The target is an Hpt domain-containing protein from Aquamicrobium, possibly just one domain of it: MNKGRHMASSGHAMESCGKVPASPVDLVHLERQTMGDRQLQSEVLNLLAEQARSTSLRVGSASPEERAAMAHGLKGAARGVGAFALADCADALEREPEVEQHRKRLEQAVAEFLNFLLRWEQQP

Its site is a mostly helical surface where acidic side chains lie beside hydrophobic ones. The starting binder is a nanobody: QLQLVESGGGLVQAGGSLRLSCTASGSAYAMGWFRQGPGKEREFVAVIRLNPPSTYYVDSVKGRFTISRDNAKNTLYLQMNSLKSEDTAVYYCAARRDSTDTNLYWGKGTRVTVSS

Backbone model:
Amino acid sequence: MNKGRHMASSGHAMESCGKVPASPVDLVHLERQTMGDRQLQSEVLNLLAEQARSTSLRVGSASPEERAAMAHGLKGAARGVGAFALADCADALEREPEVEQHRKRLEQAVAEFLNFLLRWEQQP
Amino acid sequence: QLQLVESGGGLVQAGGSLRLSCTASGSAYAMGWFRQGPGKEREFVAVIRLNPPSTYYVDSVKGRFTISRDNAKNTLYLQMNSLKSEDTAVYYCAARRDSTDTNLYWGKGTRVTVSS
């Protein structure tokens, strides 16, 4: 039953968002979702990067309603590939879109994801 | 330059189907679909890599949407079944010309409206 999980949302969101685990992307999750195809993984991560960059550039000037909609879309895309820290920051902004700290943490999580992607693509 | 032209958008009732097409002026390493709903940013929907072929879909469309490619016609398709109101968006075709290209090429989009 998922109703009880809501009562921990503020504490969980703050601890998850703003903290980066050892990897911004859960590579075991990504492996499962892409059936082990490394070139598909690269393409999917770069397509998420395109969406994340666009969100990061526009979220500061967006209304709270627009921020929540952007965050909702990014949350789903990030969870799909295993970018759970980014998804948690997007979730926090979706729930409280007027809180500027959530916006700043989302932008930081996007930057950390993008830096991870650069390092990940350099590995043989 | 790679040019992409989408077609097939329209008005459809919830539960209905539409098939989108995207004709490319040349070959691409990967092609895919993004969509932009009202008041939202453009979001990724599905991609097909072409050599070797493989596909990926965001969870919200898995089982309902199918991406495919006709290589002889340089045409990408998106078959959309069991449409929901949240699928209402402008759908954009995107392509990466080769694996070393950092840029995506974009179509102008085709509008899909799902009414309840």

Numbering runs sequentially along each chain, not by an antibody scheme. All structures and binding outcomes here are computational estimates, and none has been measured. Each mutant is built on and compared with the template, the best design so far.

## Mutant 1: positions 30 and 98

The binder receives A to S at position 30 and D to E at position 98. A30 rests against target E43, while D98 has no steady partner. The predicted result is an improvement, and both replacements enter the template. S30 adds a hydrogen bond to E43, whereas E98 finds no lasting contact. The hydroxyl plausibly explains the gain, but neither replacement is tested alone.

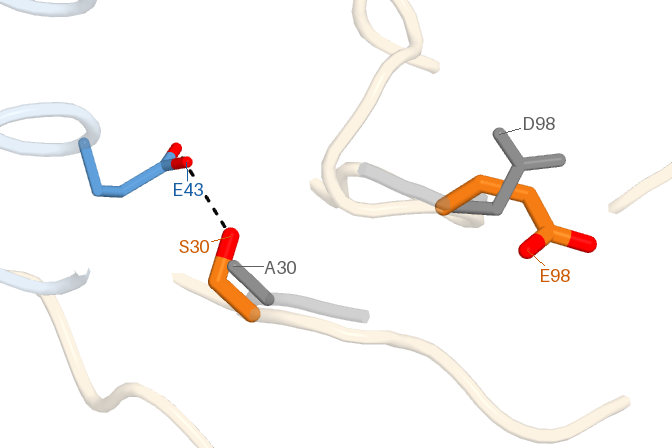
A to S at position 30 and D to E at position 98, with old side chains gray, new ones orange and target E43 blue. Dashes in these pictures mark polar contacts in a single prediction; the text counts only contacts that most of the models share.

## Mutant 2: position 49

R to L at position 49 removes an arginine that pairs with target D37 and touches Q39 and L40. With leucine in place, predicted binding is stronger, and this becomes the template. L49 lies against target Q39, L40 and E43, where compact nonpolar packing apparently outweighs the lost salt bridge.

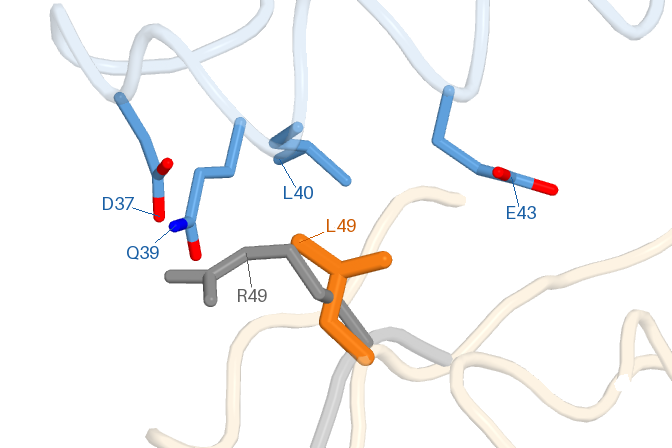
R to L at position 49, with target D37, Q39, L40 and E43.

## Mutant 3: position 99

S to Y at position 99 enlarges a CDR3 residue with no regular target contact. Carrying it, the nanobody is predicted to be a weaker binder than the template. Y99 hydrogen-bonds to target H29 and R32, but in a different pose, which probably sacrifices more than it gains.

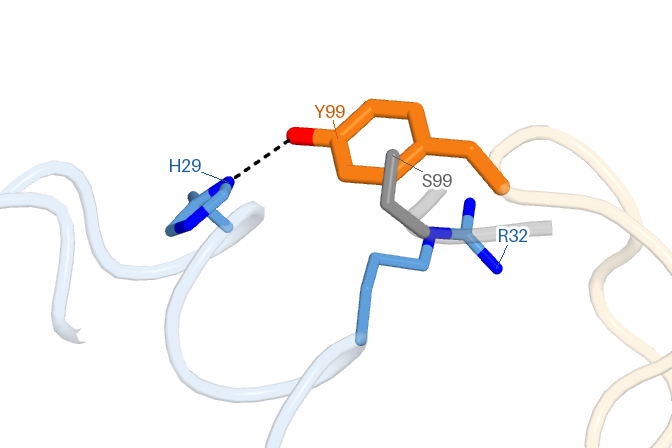
S to Y at position 99, with target H29 and R32 and the old binder overlaid on the new pose.

## Mutant 4: position 30

S to L at position 30 removes the hydroxyl bonded to target E43. Should this replacement be made, recognition is expected to deteriorate sharply. No reliable pose emerges. Leucine cannot hydrogen-bond to the carboxylate and may crowd it.

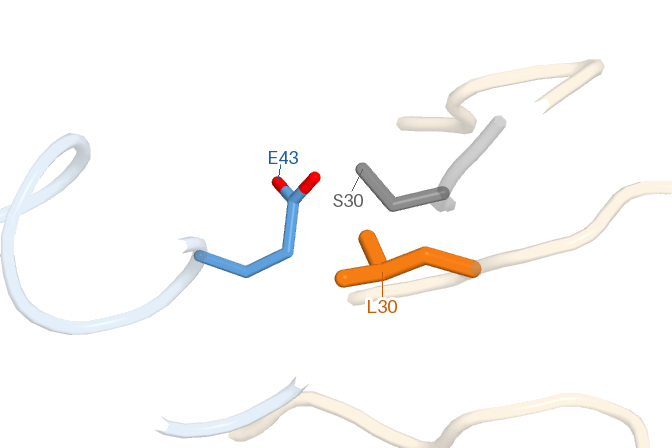
S to L at position 30, with target E43.

## Mutant 5: positions 49 and 98

L to R at position 49 accompanies E to P at position 98. L49 touches target Q39, L40 and E43; E98 has no steady partner. What the pair does is greatly reduce predicted binding. The pose is uncertain. Restoring arginine undoes mutant 2, and proline may add a cost by constraining CDR3.

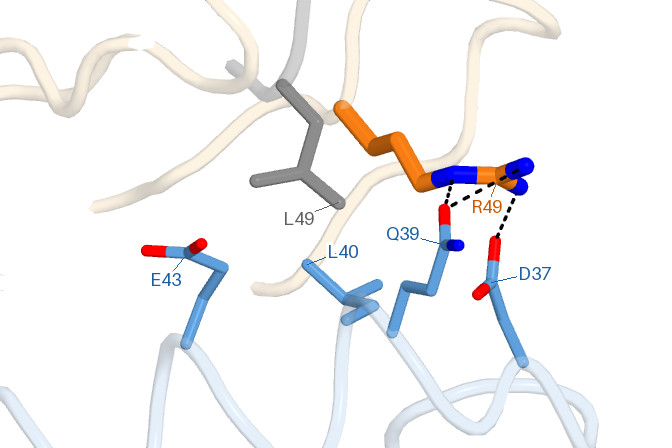
L to R at position 49, with target D37, Q39, L40 and E43.

## Mutant 6: position 103

N to P at position 103 alters a CDR3 residue without lasting target contact. The binder bearing it is predicted to stick far worse than the template. Proline also finds no partner, and the pose changes. Contacts do not explain the loss; an altered loop shape might.

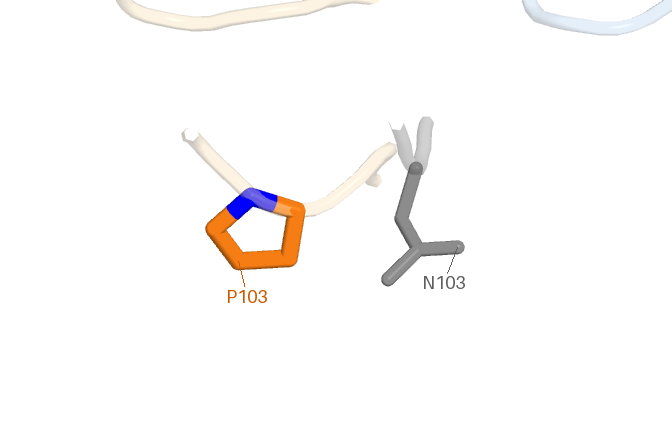
N to P at position 103, with the old binder overlaid on the new pose and no target residue near enough to draw.

## Mutant 7: positions 54 and 96

S to Y at position 54 comes with R to H at position 96. S54 hydrogen-bonds to target D37, and R96 forms a salt bridge with target E43. In summary, the prediction is a large setback. The binder cannot be placed reliably. Tyrosine may be too bulky, and mostly neutral histidine may pair poorly with E43; either could be responsible.

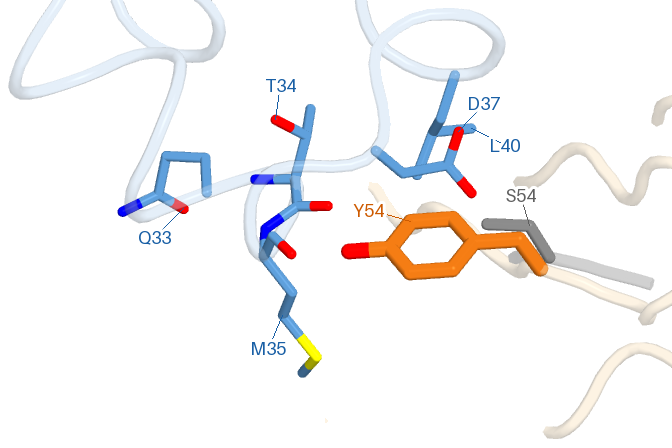
S to Y at position 54, overlaid on the earlier pose, with target Q33, T34, M35, D37 and L40.

## Mutant 8: positions 30 and 102

S to R at position 30 joins T to D at position 102. S30 bonds to target E43, and T102 only grazes target E50. With both in place, computed binding is much weaker. There is no dependable pose. Arginine may not fit despite its complementary charge, or aspartate may repel E50.

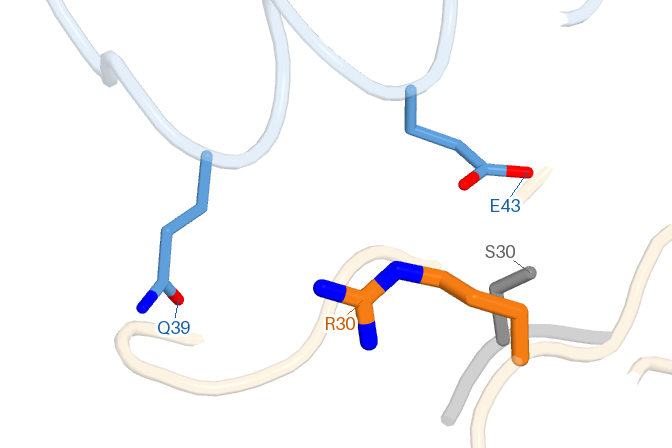
S to R at position 30, overlaid on the earlier pose, with target Q39 and E43.

## Mutant 9: position 56

Y to N at position 56 removes a tyrosine that covers target L40 and V44 and hydrogen-bonds to the G80 backbone. Carrying asparagine, the nanobody is modelled as a far weaker binder. N56 still touches L40 and V44 and bonds to the target's Q33 backbone instead. A small amide probably cannot match the ring's hydrophobic coverage or its reach to G80.

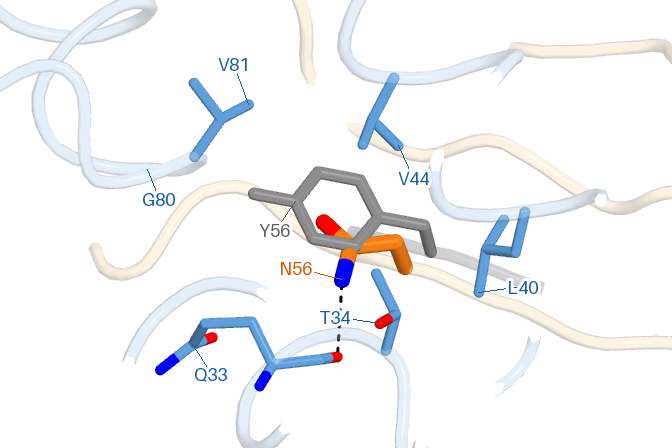
Y to N at position 56, with target Q33, L40, V44 and G80.

## Mutant 10: position 49

L to W at position 49 exchanges the leucine lying against target Q39, L40 and E43. Should tryptophan go here, predicted recognition deteriorates severely. No convincing pose is found. Since leucine also outperforms arginine, this spot seems to suit a moderately sized nonpolar group.

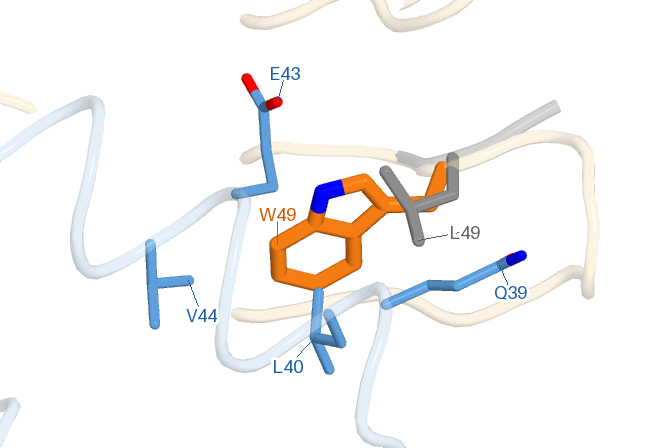
L to W at position 49, overlaid on the earlier pose, with target Q39, L40, E43 and V44.

## Mutant 11: positions 54 and 96

S to I at position 54 and R to I at position 96 change the partners of target D37 and E43, respectively. Their effect, basically, is to cut predicted binding steeply. The placement is unresolved. Isoleucine offers neither acid a polar partner, a likely cost, though the two effects cannot be separated.

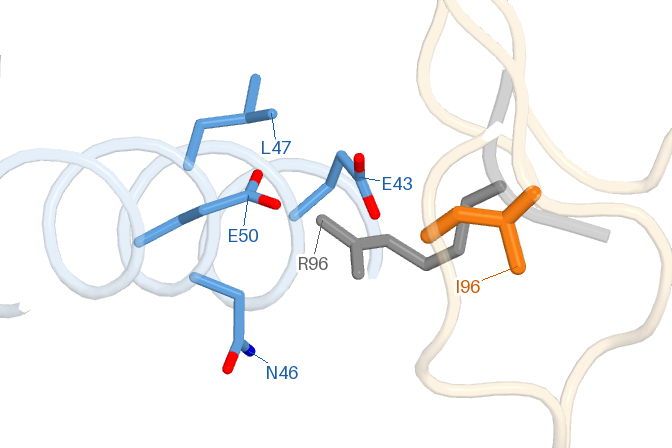
R to I at position 96, overlaid on the earlier pose, with target E43, N46, L47 and E50.

## Mutant 12: position 96

R to S at position 96 shortens the side chain salt-bridged to target E43. The binder bearing serine is expected to hold on far less well than the template. The pose shifts, with S96 against target R32, suggesting that arginine helps anchor the original orientation.

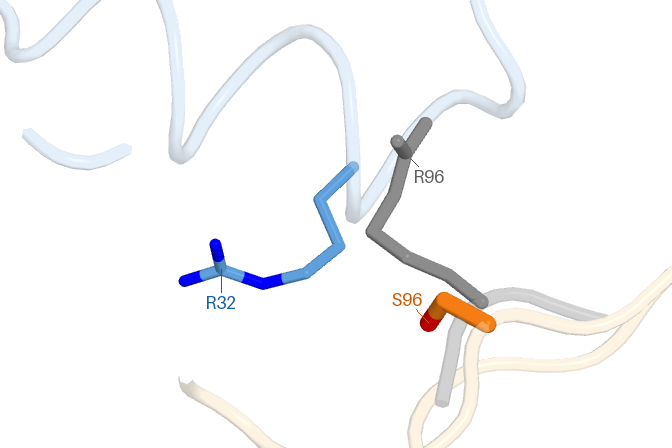
R to S at position 96, with target R32 and the old binder overlaid on the new pose.

## Mutant 13: position 96

R to K at position 96 keeps the positive charge that pairs with target E43. The computed verdict is a major setback. No trustworthy pose results. Charge alone appears insufficient; arginine's reach and flat guanidinium, with its several hydrogen-bond donors, probably matter.

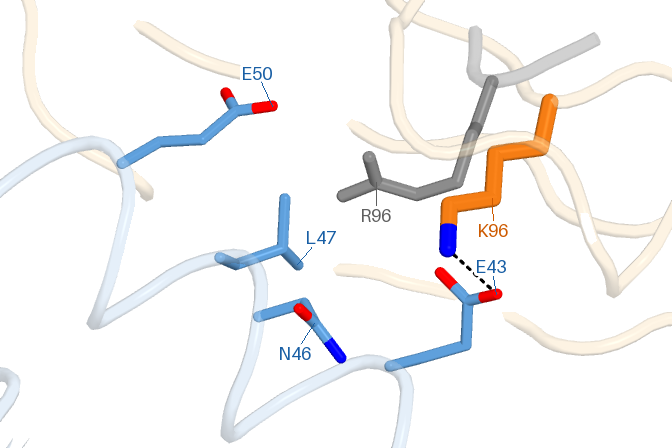
R to K at position 96, with target E43, N46, L47 and E50.

## Mutant 14: positions 30 and 96

S to G at position 30 and R to Y at position 96 change residues that both engage target E43. With these in place, predicted binding is far weaker. The binder has no settled position, plausibly because E43 loses its hydrogen bond and salt bridge together.

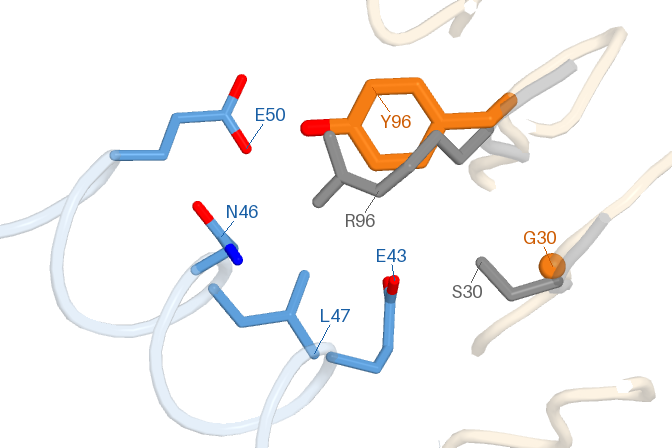
R to Y at position 96 and S to G at position 30, overlaid on the earlier pose, with target E43, N46, L47 and E50.

## Mutant 15: positions 29 and 104

Y to F at position 29 accompanies L to V at position 104. Y29 brushes target Q39 and E43, and L104 leans on target E50. Carrying both, the nanobody is predicted to bind more weakly. In a changed pose, F29 meets target R32 and Q33, and V104 meets target M35. Either trimmed side chain may have supported the earlier orientation.

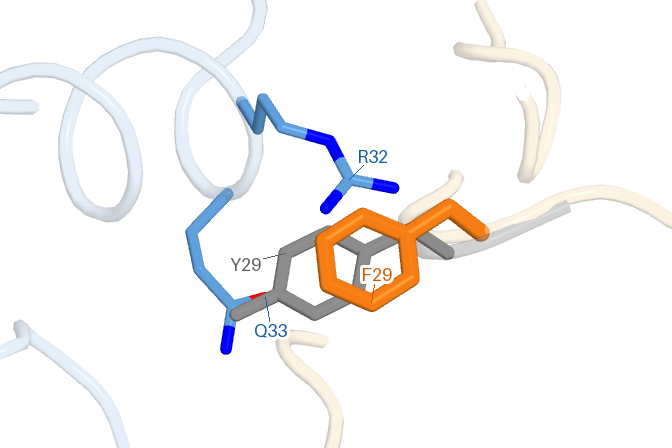
Y to F at position 29, with target R32 and Q33 and the old binder overlaid on the new pose.

## Mutant 16: position 52

P to S at position 52 replaces a CDR2 proline that scarcely reaches target Q39. Should this be made, recognition is predicted to improve greatly, so the mutant becomes the template. S52 hydrogen-bonds to target D37, binder S54 now also packs against D37, and binder R96 gains a salt bridge to target E50. The hydroxyl and a freer backbone may let the interface settle more closely.

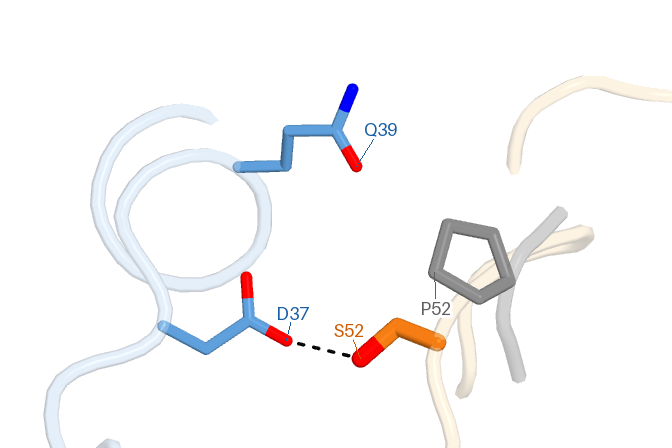
P to S at position 52, with target D37 and Q39.

## What the target wants

Mutant 16 is the best design overall, carrying S30, L49, S52 and E98, with predicted binding far better than at the start: QLQLVESGGGLVQAGGSLRLSCTASGSAYSMGWFRQGPGKEREFVAVILLNSPSTYYVDSVKGRFTISRDNAKNTLYLQMNSLKSEDTAVYYCAARRESTDTNLYWGKGTRVTVSS

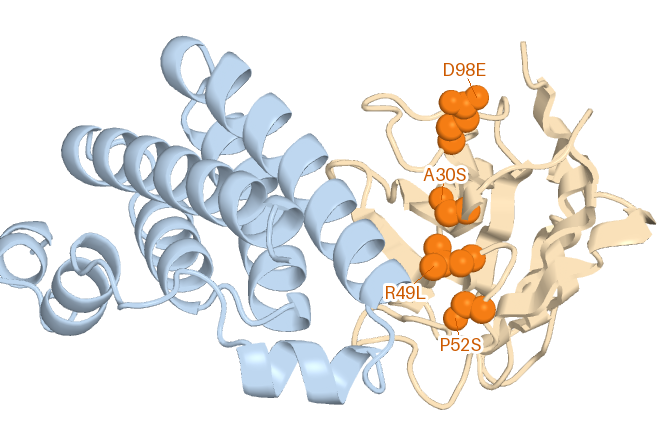
The final complex, with the target pale blue, the binder pale orange and side chains that differ from the start as orange spheres.

The predictions favor well-fitted polar partners for the target's acids: arginine at binder position 96 to bridge E43 and E50, serine at 30 for E43, and serines at 52 and 54 for D37. Alongside these, they favor a medium aliphatic side chain at 49 against target L40, and tyrosine at 56 to cover L40 and V44 and reach the G80 backbone.

In the confidently modelled final interface, binder F44, V47 and L104 also meet target L47, binder E41 pairs with target R58, and binder K62 bonds to target Q33, though none of these is tested alone.

The predictions disfavor bulk at binder position 30, arginine or tryptophan at 49, a small amide at 56, and even lysine in place of R96. They also argue against proline at 52 or 103 and tyrosine at 99: a position with little target contact can still shape how the binder sits.